# Reshaping a minibinder against an Inquilinus limosus PH domain protein

The starting design was a 77-residue minibinder directed at a PH domain-containing protein from Inquilinus limosus MP06, whose sequence here may cover only one domain.

Target: MPDFKHTPEQARAAWVAALRSDAYQQSQGALRDVNYHTEKSSFCCLGVACDVFLKLEGRGEWDCDDYFVVGDYDSSTALPDPVAEWLGLSSSLGRLTEEIDYNSIRVARDLTDLNDSAKYSFGDIADLIEGGKVALSHIPARNQ

Starting design: GKYYYAELESSDSNNPAYRIWVQVYEYDDDEDEEVEIAPFSIEAYRGEEVEIRVEVEGNEIRFTINDDWEVIVEINQ

Predicted complex (target, then binder):
Amino acid sequence: MPDFKHTPEQARAAWVAALRSDAYQQSQGALRDVNYHTEKSSFCCLGVACDVFLKLEGRGEWDCDDYFVVGDYDSSTALPDPVAEWLGLSSSLGRLTEEIDYNSIRVARDLTDLNDSAKYSFGDIADLIEGGKVALSHIPARNQ
Amino acid sequence: GKYYYAELESSDSNNPAYRIWVQVYEYDDDEDEEVEIAPFSIEAYRGEEVEIRVEVEGNEIRFTINDDWEVIVEINQ
Repeated sequence: MPDFKHTPEQARAAWVAALRSDAYQQSQGALRDVNYHTEKSSFCCLGVACDVFLKLEGRGEWDCDDYFVVGDYDSSTALPDPVAEWLGLSSSLGRLTEEIDYNSIRVARDLTDLNDSAKYSFGDIADLIEGGKVALSHIPARNQ
Repeated sequence: GKYYYAELESSDSNNPAYRIWVQVYEYDDDEDEEVEIAPFSIEAYRGEEVEIRVEVEGNEIRFTINDDWEVIVEINQ
């Protein structure tokens, strides 16, 4: 894996700050979506992480189909592996340390469920990340 | 009347983990109208099978993923 300029702790802090900053318009489904009527970009919470990675590491790029590309990895709906590694996450979808019940009959297992289905705001997601509720790759899930 | 269907879509990604997007639609045959309801996604991994069971009962469509995770979509009641 390539060397990173930032530690996973620094990367997650930057992601949290970006989610709280009003710099990114929230959308669902894809990492990034361009509204063809307004020409504005919107992002799911994982898409924000990709854009923060681009800005802080100076690596990766958004392609013409709104895939985020890092080396030989690309995705339009999940973190490319290098971005997940940069954040220190155990999952490219932001698996949670514990499932979250959100409407009596549905359960969220990862950040994409929260962003896309449970209607969690970026602020709510930032609180979960900062609170250690997203599973990390080199620490047991319950050790955060 | 009304009927319901689901579309499954995945992106062509060069990544170990990917998403299967499930889009559920309601079609009103009398009004000739289609409405997107309650989409969700499934975490999937290259080289691993995903089993999706779909059951319709009363006012619910129940998706069971890998005999583990359930997603319930309420339909027009």

All structures and binding effects described here were computed, and would need confirming by experiment.

The binder's loop from D12 to P16 lay along target Y67, D72 to S75 and L79 to D81. On binder strand 2, R19 formed a salt bridge with target D116, and W21 rested against target G29 and D116. From strand 4, E43 hydrogen-bonded to target S91. Strand 7 ran past target I105, R106 and R109. Each step changed the working design, meaning the best one so far, and was compared with it.

## Strand 7 beside the target's arginines

Step 1 was W69E, replacing a strand 7 tryptophan that leaned on target R109. Versus the starting design, the variant was predicted to bind better. E69 still lay against R109 and formed salt bridges with both it and target R95, so a carboxylate probably suited this positive patch better than an aromatic ring. Binder S41 gained a backbone hydrogen bond to R109, and E43 engaged target S91 and S92 more closely. Binder D68 lost its salt bridge to R109, and V71 its contact with target R106. The swap was carried forward.

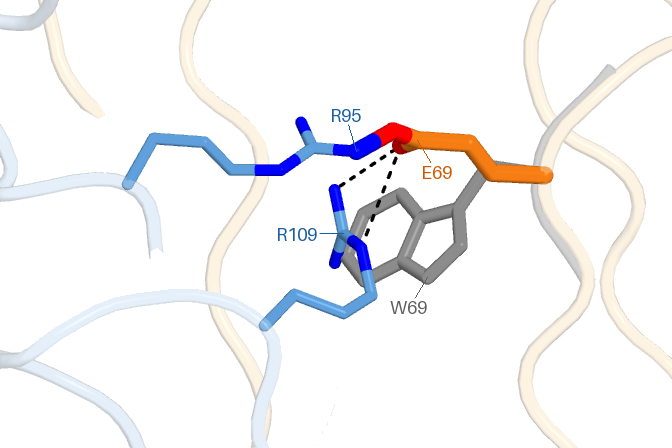
W69E is shown with target R95 and R109, with the old side chain in gray, the new one in orange and target residues in blue. In every panel, a dashed line is a polar contact in that particular model; the discussion ignores those that don't recur across predictions.

## The loop after strand 1, and strand 4

Step 2 combined N14S, I42V and I72V. In the loop, N14 hydrogen-bonded through its backbone to target D74. I42 on strand 4 grazed target L93, and I72 on strand 7 rested on target I105. The predicted effect on binding was strongly negative. No reliable bound arrangement emerged, and the loss could not be divided among the swaps, which were all dropped.

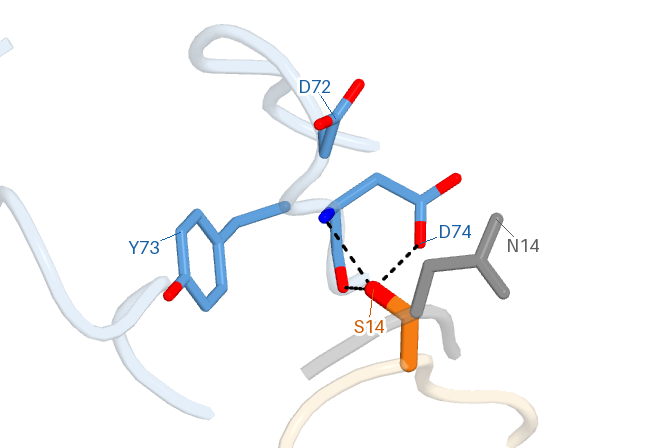
N14S is shown with target D72, Y73 and D74.

Step 3 paired S13I with F40L. S13 sat against target S75, while F40 on strand 4 only brushed target R109 and D113. The computed consequence was greatly weakened binding, with no dependable placement on the target. A branched, greasy isoleucine may have fitted poorly in a polar loop, or the binder's fold may have needed the phenylalanine. Neither swap was kept.

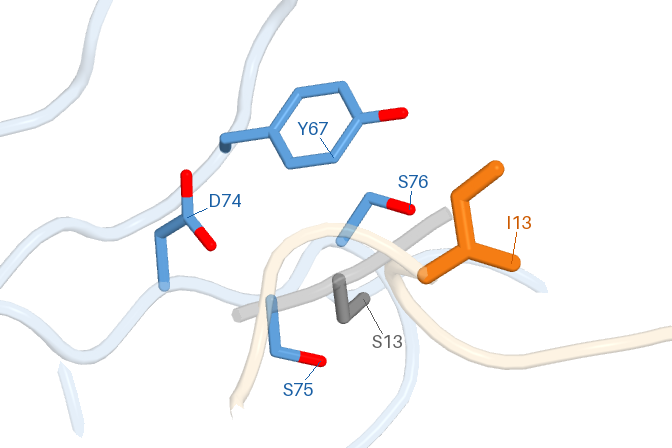
S13I is shown with target Y67, D74, S75 and S76.

Step 4 made N14V and I42Y, again changing the residue bonded to target D74 and the one skirting target L93. Following these swaps, predicted binding was sharply reduced, and the complex could not be modelled with confidence. Valine favors different backbone angles from asparagine, and tyrosine needs more room than isoleucine, so either could have been responsible. The pair was discarded.

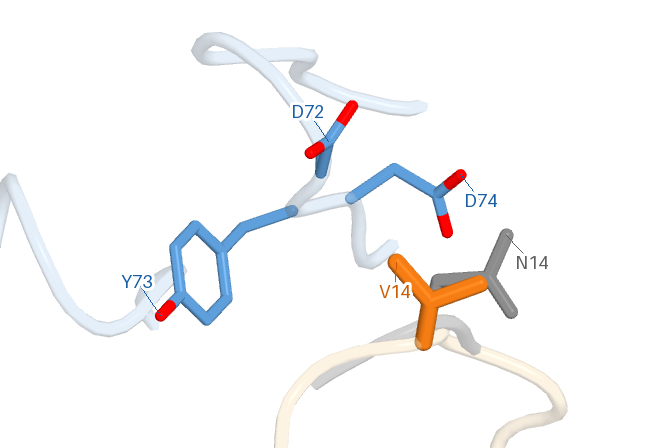
N14V is shown with target D72, Y73 and D74.

Step 5 joined I42V, at the edge of target L93, with E69Q, at the glutamate bridging target R95 and R109. Versus the working design, the variant was expected to bind far worse, and its position was uncertain. Glutamine has glutamate's reach without its charge, which offered one explanation, though I42V could also have contributed. Both were dropped.

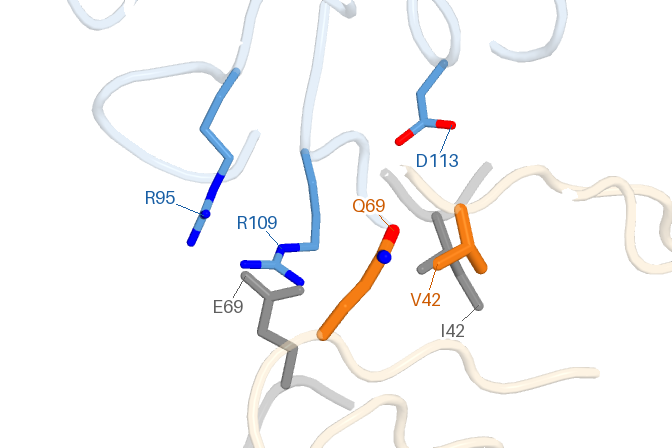
E69Q and I42V are shown with target R95, R109 and D113.

## Strands 6 and 2, and the loops

Step 6 was E60V, at a strand 6 residue in marginal contact with target I105. The modelled effect on binding was negative. V60 made no lasting contact with the target, although binder S13 gained a hydrogen bond to the backbone of target D74. These contacts did not explain the decline, and E60 stayed.

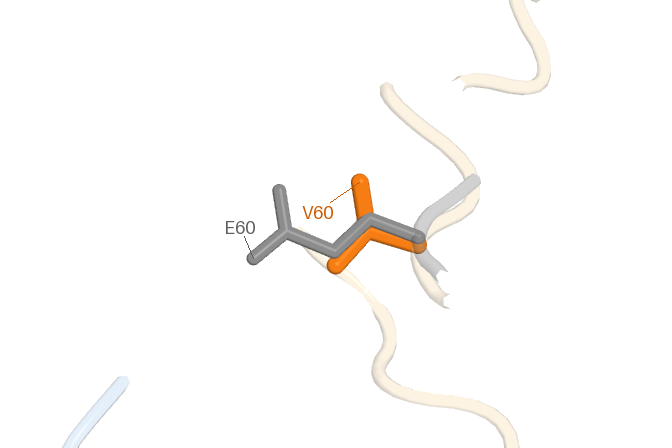
E60V is shown with no target residue close enough to draw.

Step 7 was A17G, at a strand 2 alanine that just reached target S92. The predicted consequence was severely weakened binding, with no trustworthy docked structure. So light a contact seemed too little to account for this. Glycine may instead have loosened the backbone where the binding loop entered the strand. A17 was retained.

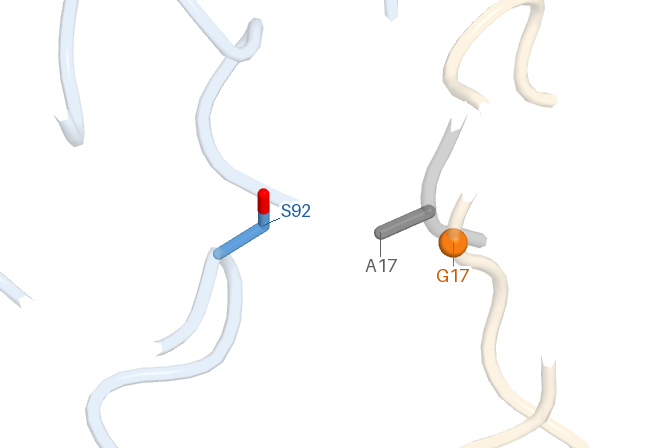
A17G is shown with target S92.

Step 8 combined two loop swaps, S11N and I37R. S11 hydrogen-bonded to target T77, and the backbone of I37 to target R106. Following the swaps, computed binding was essentially unaltered. N11 bonded to target S76 instead. R37 found no stable partner, but the backbone of binder A38 took over the bond to R106, and N14 gained one to the backbone of target D72. The exchanges apparently balanced out, and the working design stood.

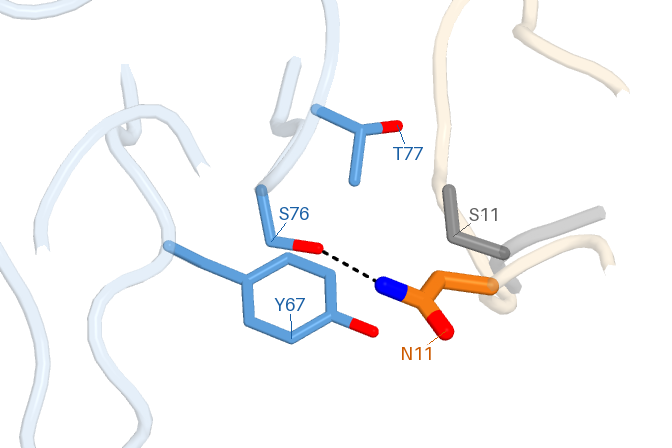
S11N is shown with target Y67, S76 and T77.

Step 9 was N15R. This loop asparagine hydrogen-bonded to the backbone of target L79 and D81 and nestled against target P80. Versus the working design, the variant was predicted to bind much worse, and it had no convincing placement. A short amide probably matched the spacing of those backbone groups in a way that long arginine could not, even with acidic D81 nearby. The swap was dropped.

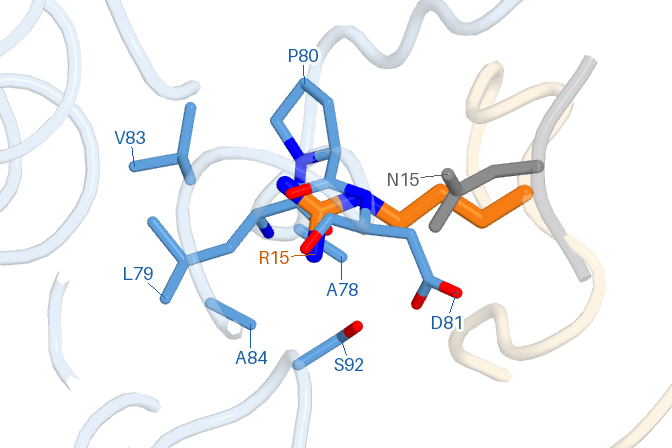
N15R is shown with the target segment from A78 to D81, along with V83, A84 and S92.

Step 10 tested N14S alone, at the residue whose backbone paired with target D74. The computed effect on binding was strongly negative, again without a reliable complex. This swap would therefore have been enough to explain step 2. Serine and valine can both make backbone hydrogen bonds, so asparagine's side chain probably helped shape the loop or added polar contacts of its own. N14 stayed.

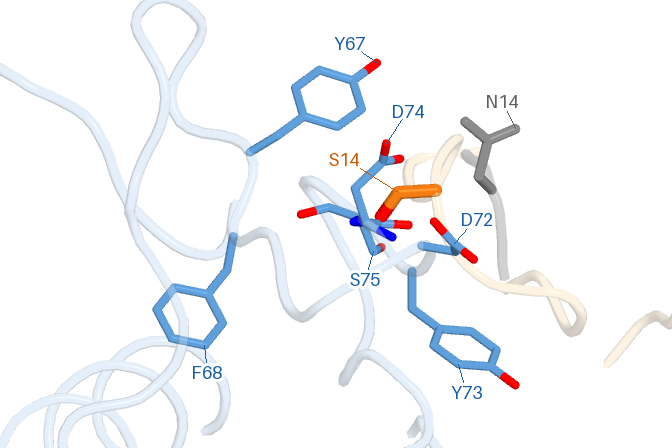
N14S is shown with target Y67, F68 and D72 to S75.

## The loop before strand 4, near target R106 and S117

Step 11 made W21M, P39S and E70W. By then W21 had no consistent target contact. The backbone of P39 hydrogen-bonded to target R106 and S117, and E70 on strand 7 grazed target V107. The predicted consequence was strengthened binding. S39 bonded to S117 through both backbone and side chain but lacked the bond to R106. M21 lightly met target T77, and W70 had no regular partner. The extra bond to S117 may have helped, but no swap could be credited alone. All three were carried forward.

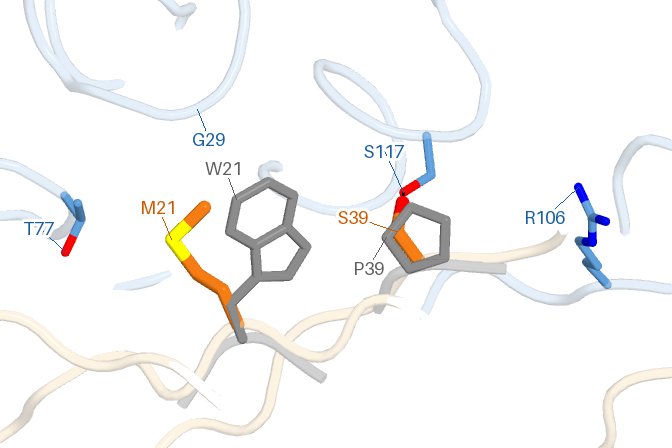
P39S and W21M are shown with target G29, T77, R106 and S117.

Step 12 paired A38P with S39P, a return to the original residue. A38 had rested on target R106, and S39 had bonded to target S117. Following these swaps, modelled binding was enhanced. P38 made a backbone hydrogen bond to R106 and lay against S117, while P39 bonded to both. Adjacent prolines may have stiffened the loop with its carbonyls facing the target.

Elsewhere, binder W70 settled against target R109 and N14 bonded to the backbone of target D72. E69 exchanged both salt bridges for a backbone bond to R109, and S41 lost its bond to that arginine. The design thus advanced even without the bridges, and both prolines were kept.

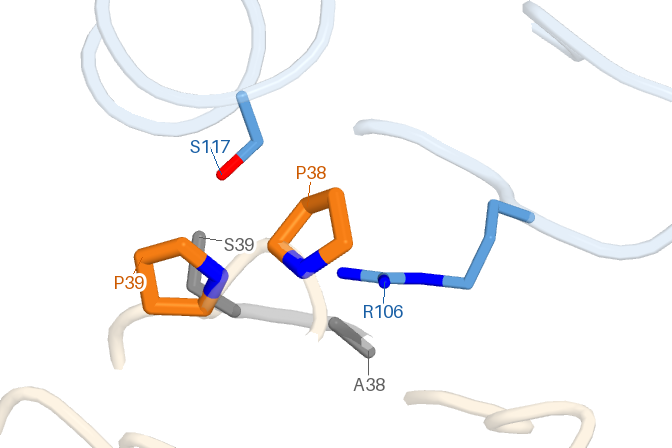
S39P and A38P are shown with target R106 and S117.

## Strand 7 along target I105 to R109

Step 13 made I72Y and V73D. Both old residues lightly touched target I105, and I72 also brushed target R106. Versus the working design, the pair was predicted to bind worse. Y72 leaned on R106, D73 remained marginal to I105, and binder P39 lost its backbone bond to R106. The tyrosine may have drawn that arginine from the loop, or aspartate may have unsettled the strand. Neither was kept.

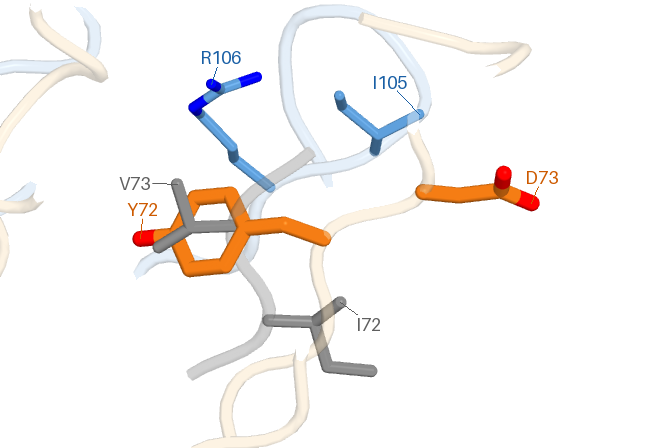
I72Y and V73D are shown with target I105 and R106.

Step 14 was V71K, at a valine in slight contact with target R106. The expected effect on binding was negative. K71 found no lasting partner, although binder N15 gained a hydrogen bond to target D81. A positive side chain was probably unwelcome near target R106 and R109, so V71 remained.

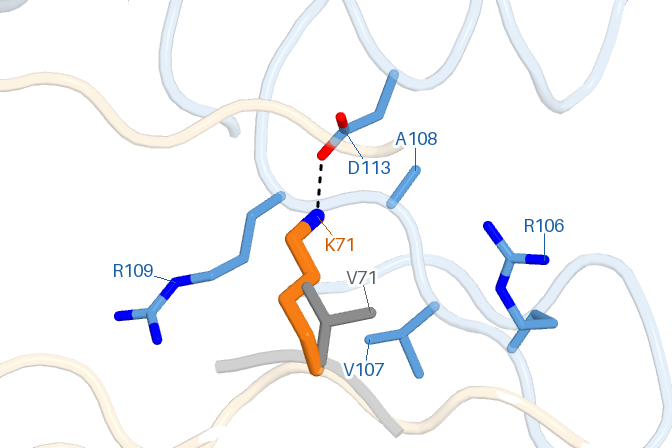
V71K is shown with target R106 to R109 and D113.

Step 15 combined W70E, another reversion, with I72S. W70 had lain against target R109, while I72 only skimmed target I105 and R106. The computed consequence was strengthened binding. S72 fitted against I105 and made a backbone hydrogen bond to R106, while E70 just reached target V107. Binder E69 regained its salt bridge to target R95 and its side-on contact with R109, giving up its backbone bond there, and S41 bonded to R109 again. Smaller side chains may have let the strand sit closer, though the two swaps were not separated. Both were carried forward.

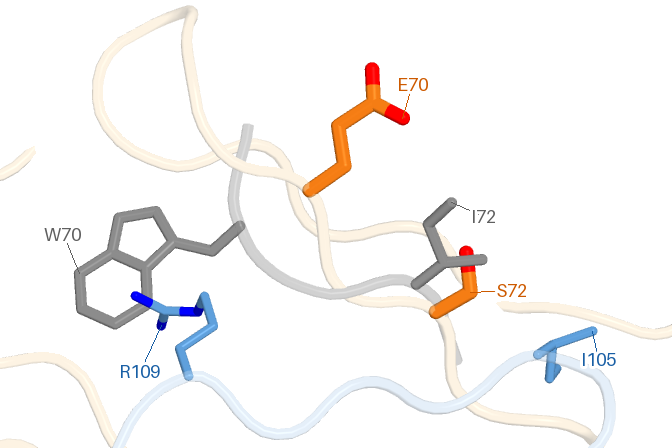
W70E and I72S are shown with target I105 and R109.

Step 16 made P38F and S72L. Both old residues had backbone bonds to target R106, with P38 also against target S117 and S72 against target I105. Following the swaps, predicted binding was greatly reduced. F38 rested on R106, and L72 only grazed I105 and R106. Positions 38, 39 and 72 all lost their backbone bonds to R106, and binder V73 lost its contact with it. Added bulk or a looser loop probably disrupted this network. The pair was dropped.

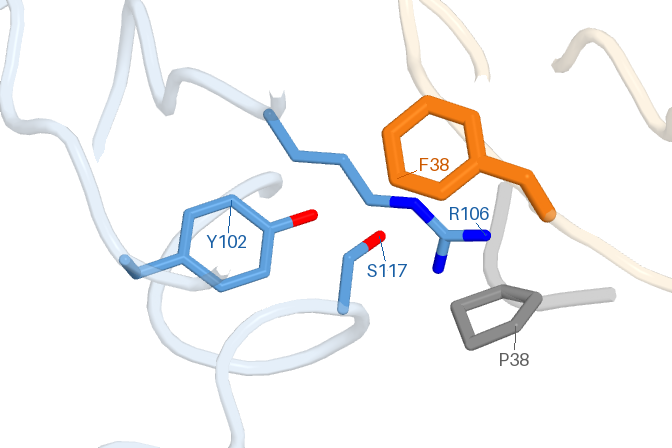
P38F is shown with target Y102, R106 and S117.

## The binder's glutamates and loop proline

Step 17 combined E43P, E60D and E69D. E43 hydrogen-bonded to target S91 and the backbone of S92, and lay against target L93. E60 brushed target I105, and E69 bridged target R95 and R109. Versus the working design, the variant was computed to bind far worse, with no credible bound structure. Proline would remove the side-chain bonds and could distort strand 4, while aspartate at 69 might fall short of the arginines. The cause remained unresolved, and none was kept.

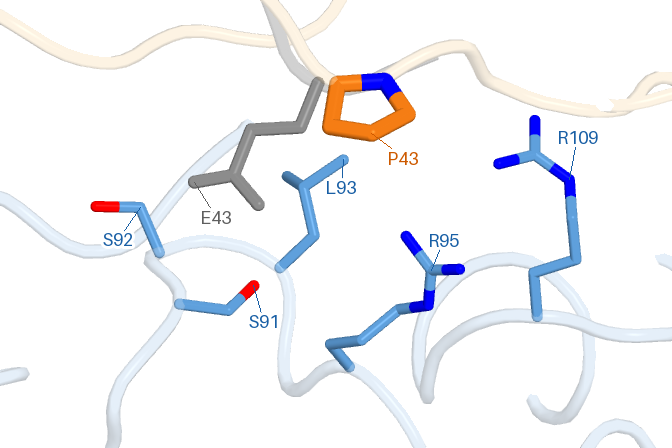
E43P is shown with target S91, S92, L93, R95 and R109.

Step 18 was P16V, at a loop proline seated against target Y73 and D81. The predicted effect on binding was strongly negative. V16 made a backbone hydrogen bond to D81, and binder N15 moved against that aspartate, but the proline's close contacts were gone. Its ring probably supplied both fit and rigidity, which the new bond did not replace. P16 stayed.

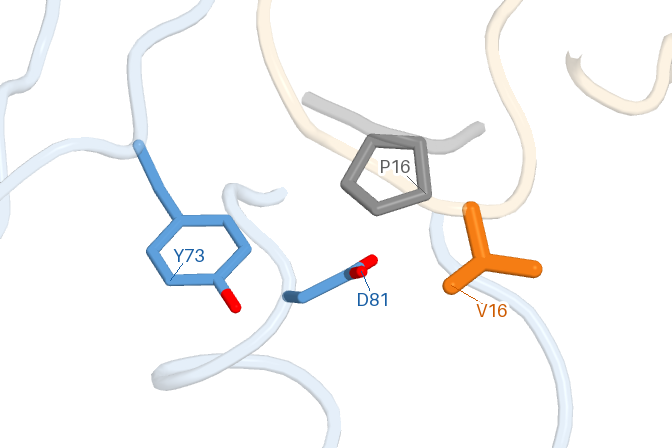
P16V is shown with target Y73 and D81.

## The resulting complex

The best design came from step 15 and differed from the start by W21M, A38P, W69E and I72S. It was predicted to bind far better than the starting design, with a confidently modelled interface.

Final design: GKYYYAELESSDSNNPAYRIMVQVYEYDDDEDEEVEIPPFSIEAYRGEEVEIRVEVEGNEIRFTINDDEEVSVEINQ

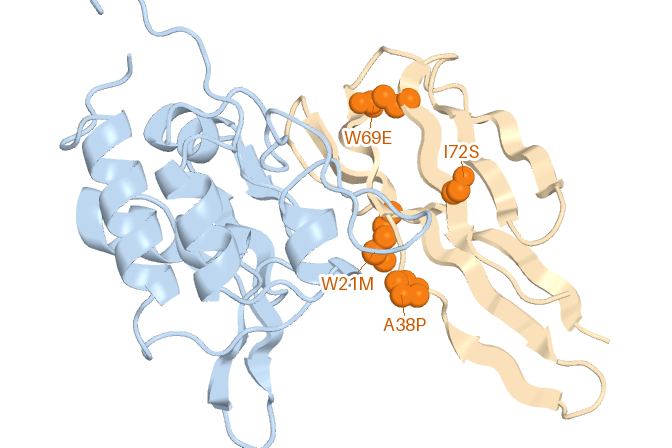
The whole final complex is shown with the target in pale blue, the binder in pale orange and side chains that differ from the start as orange spheres.

## What this target wants from a binder

The predictions favored a precisely shaped polar loop: binder N14 against target D74, N15 against target L79 to D81, and P16 against target Y73, followed by A17. Single swaps at each of these positions were very costly. Binder R19, paired with target D116, and E43, bonded to target S91, also carried the interface, though R19 was never varied and E43 never alone.

Around target R106 and S117, the models favored backbone hydrogen bonds from prolines at binder 38 and 39 and a small serine at 72, all introduced in paired swaps. At binder 69, they preferred glutamate to tryptophan beside target R95 and R109.

The predictions argued against glycine at binder 17, valine at 60 and positive charge at 71. Less certainly, since these came only in combinations, they disfavored bulky side chains at 38 and 72 and changes to I42.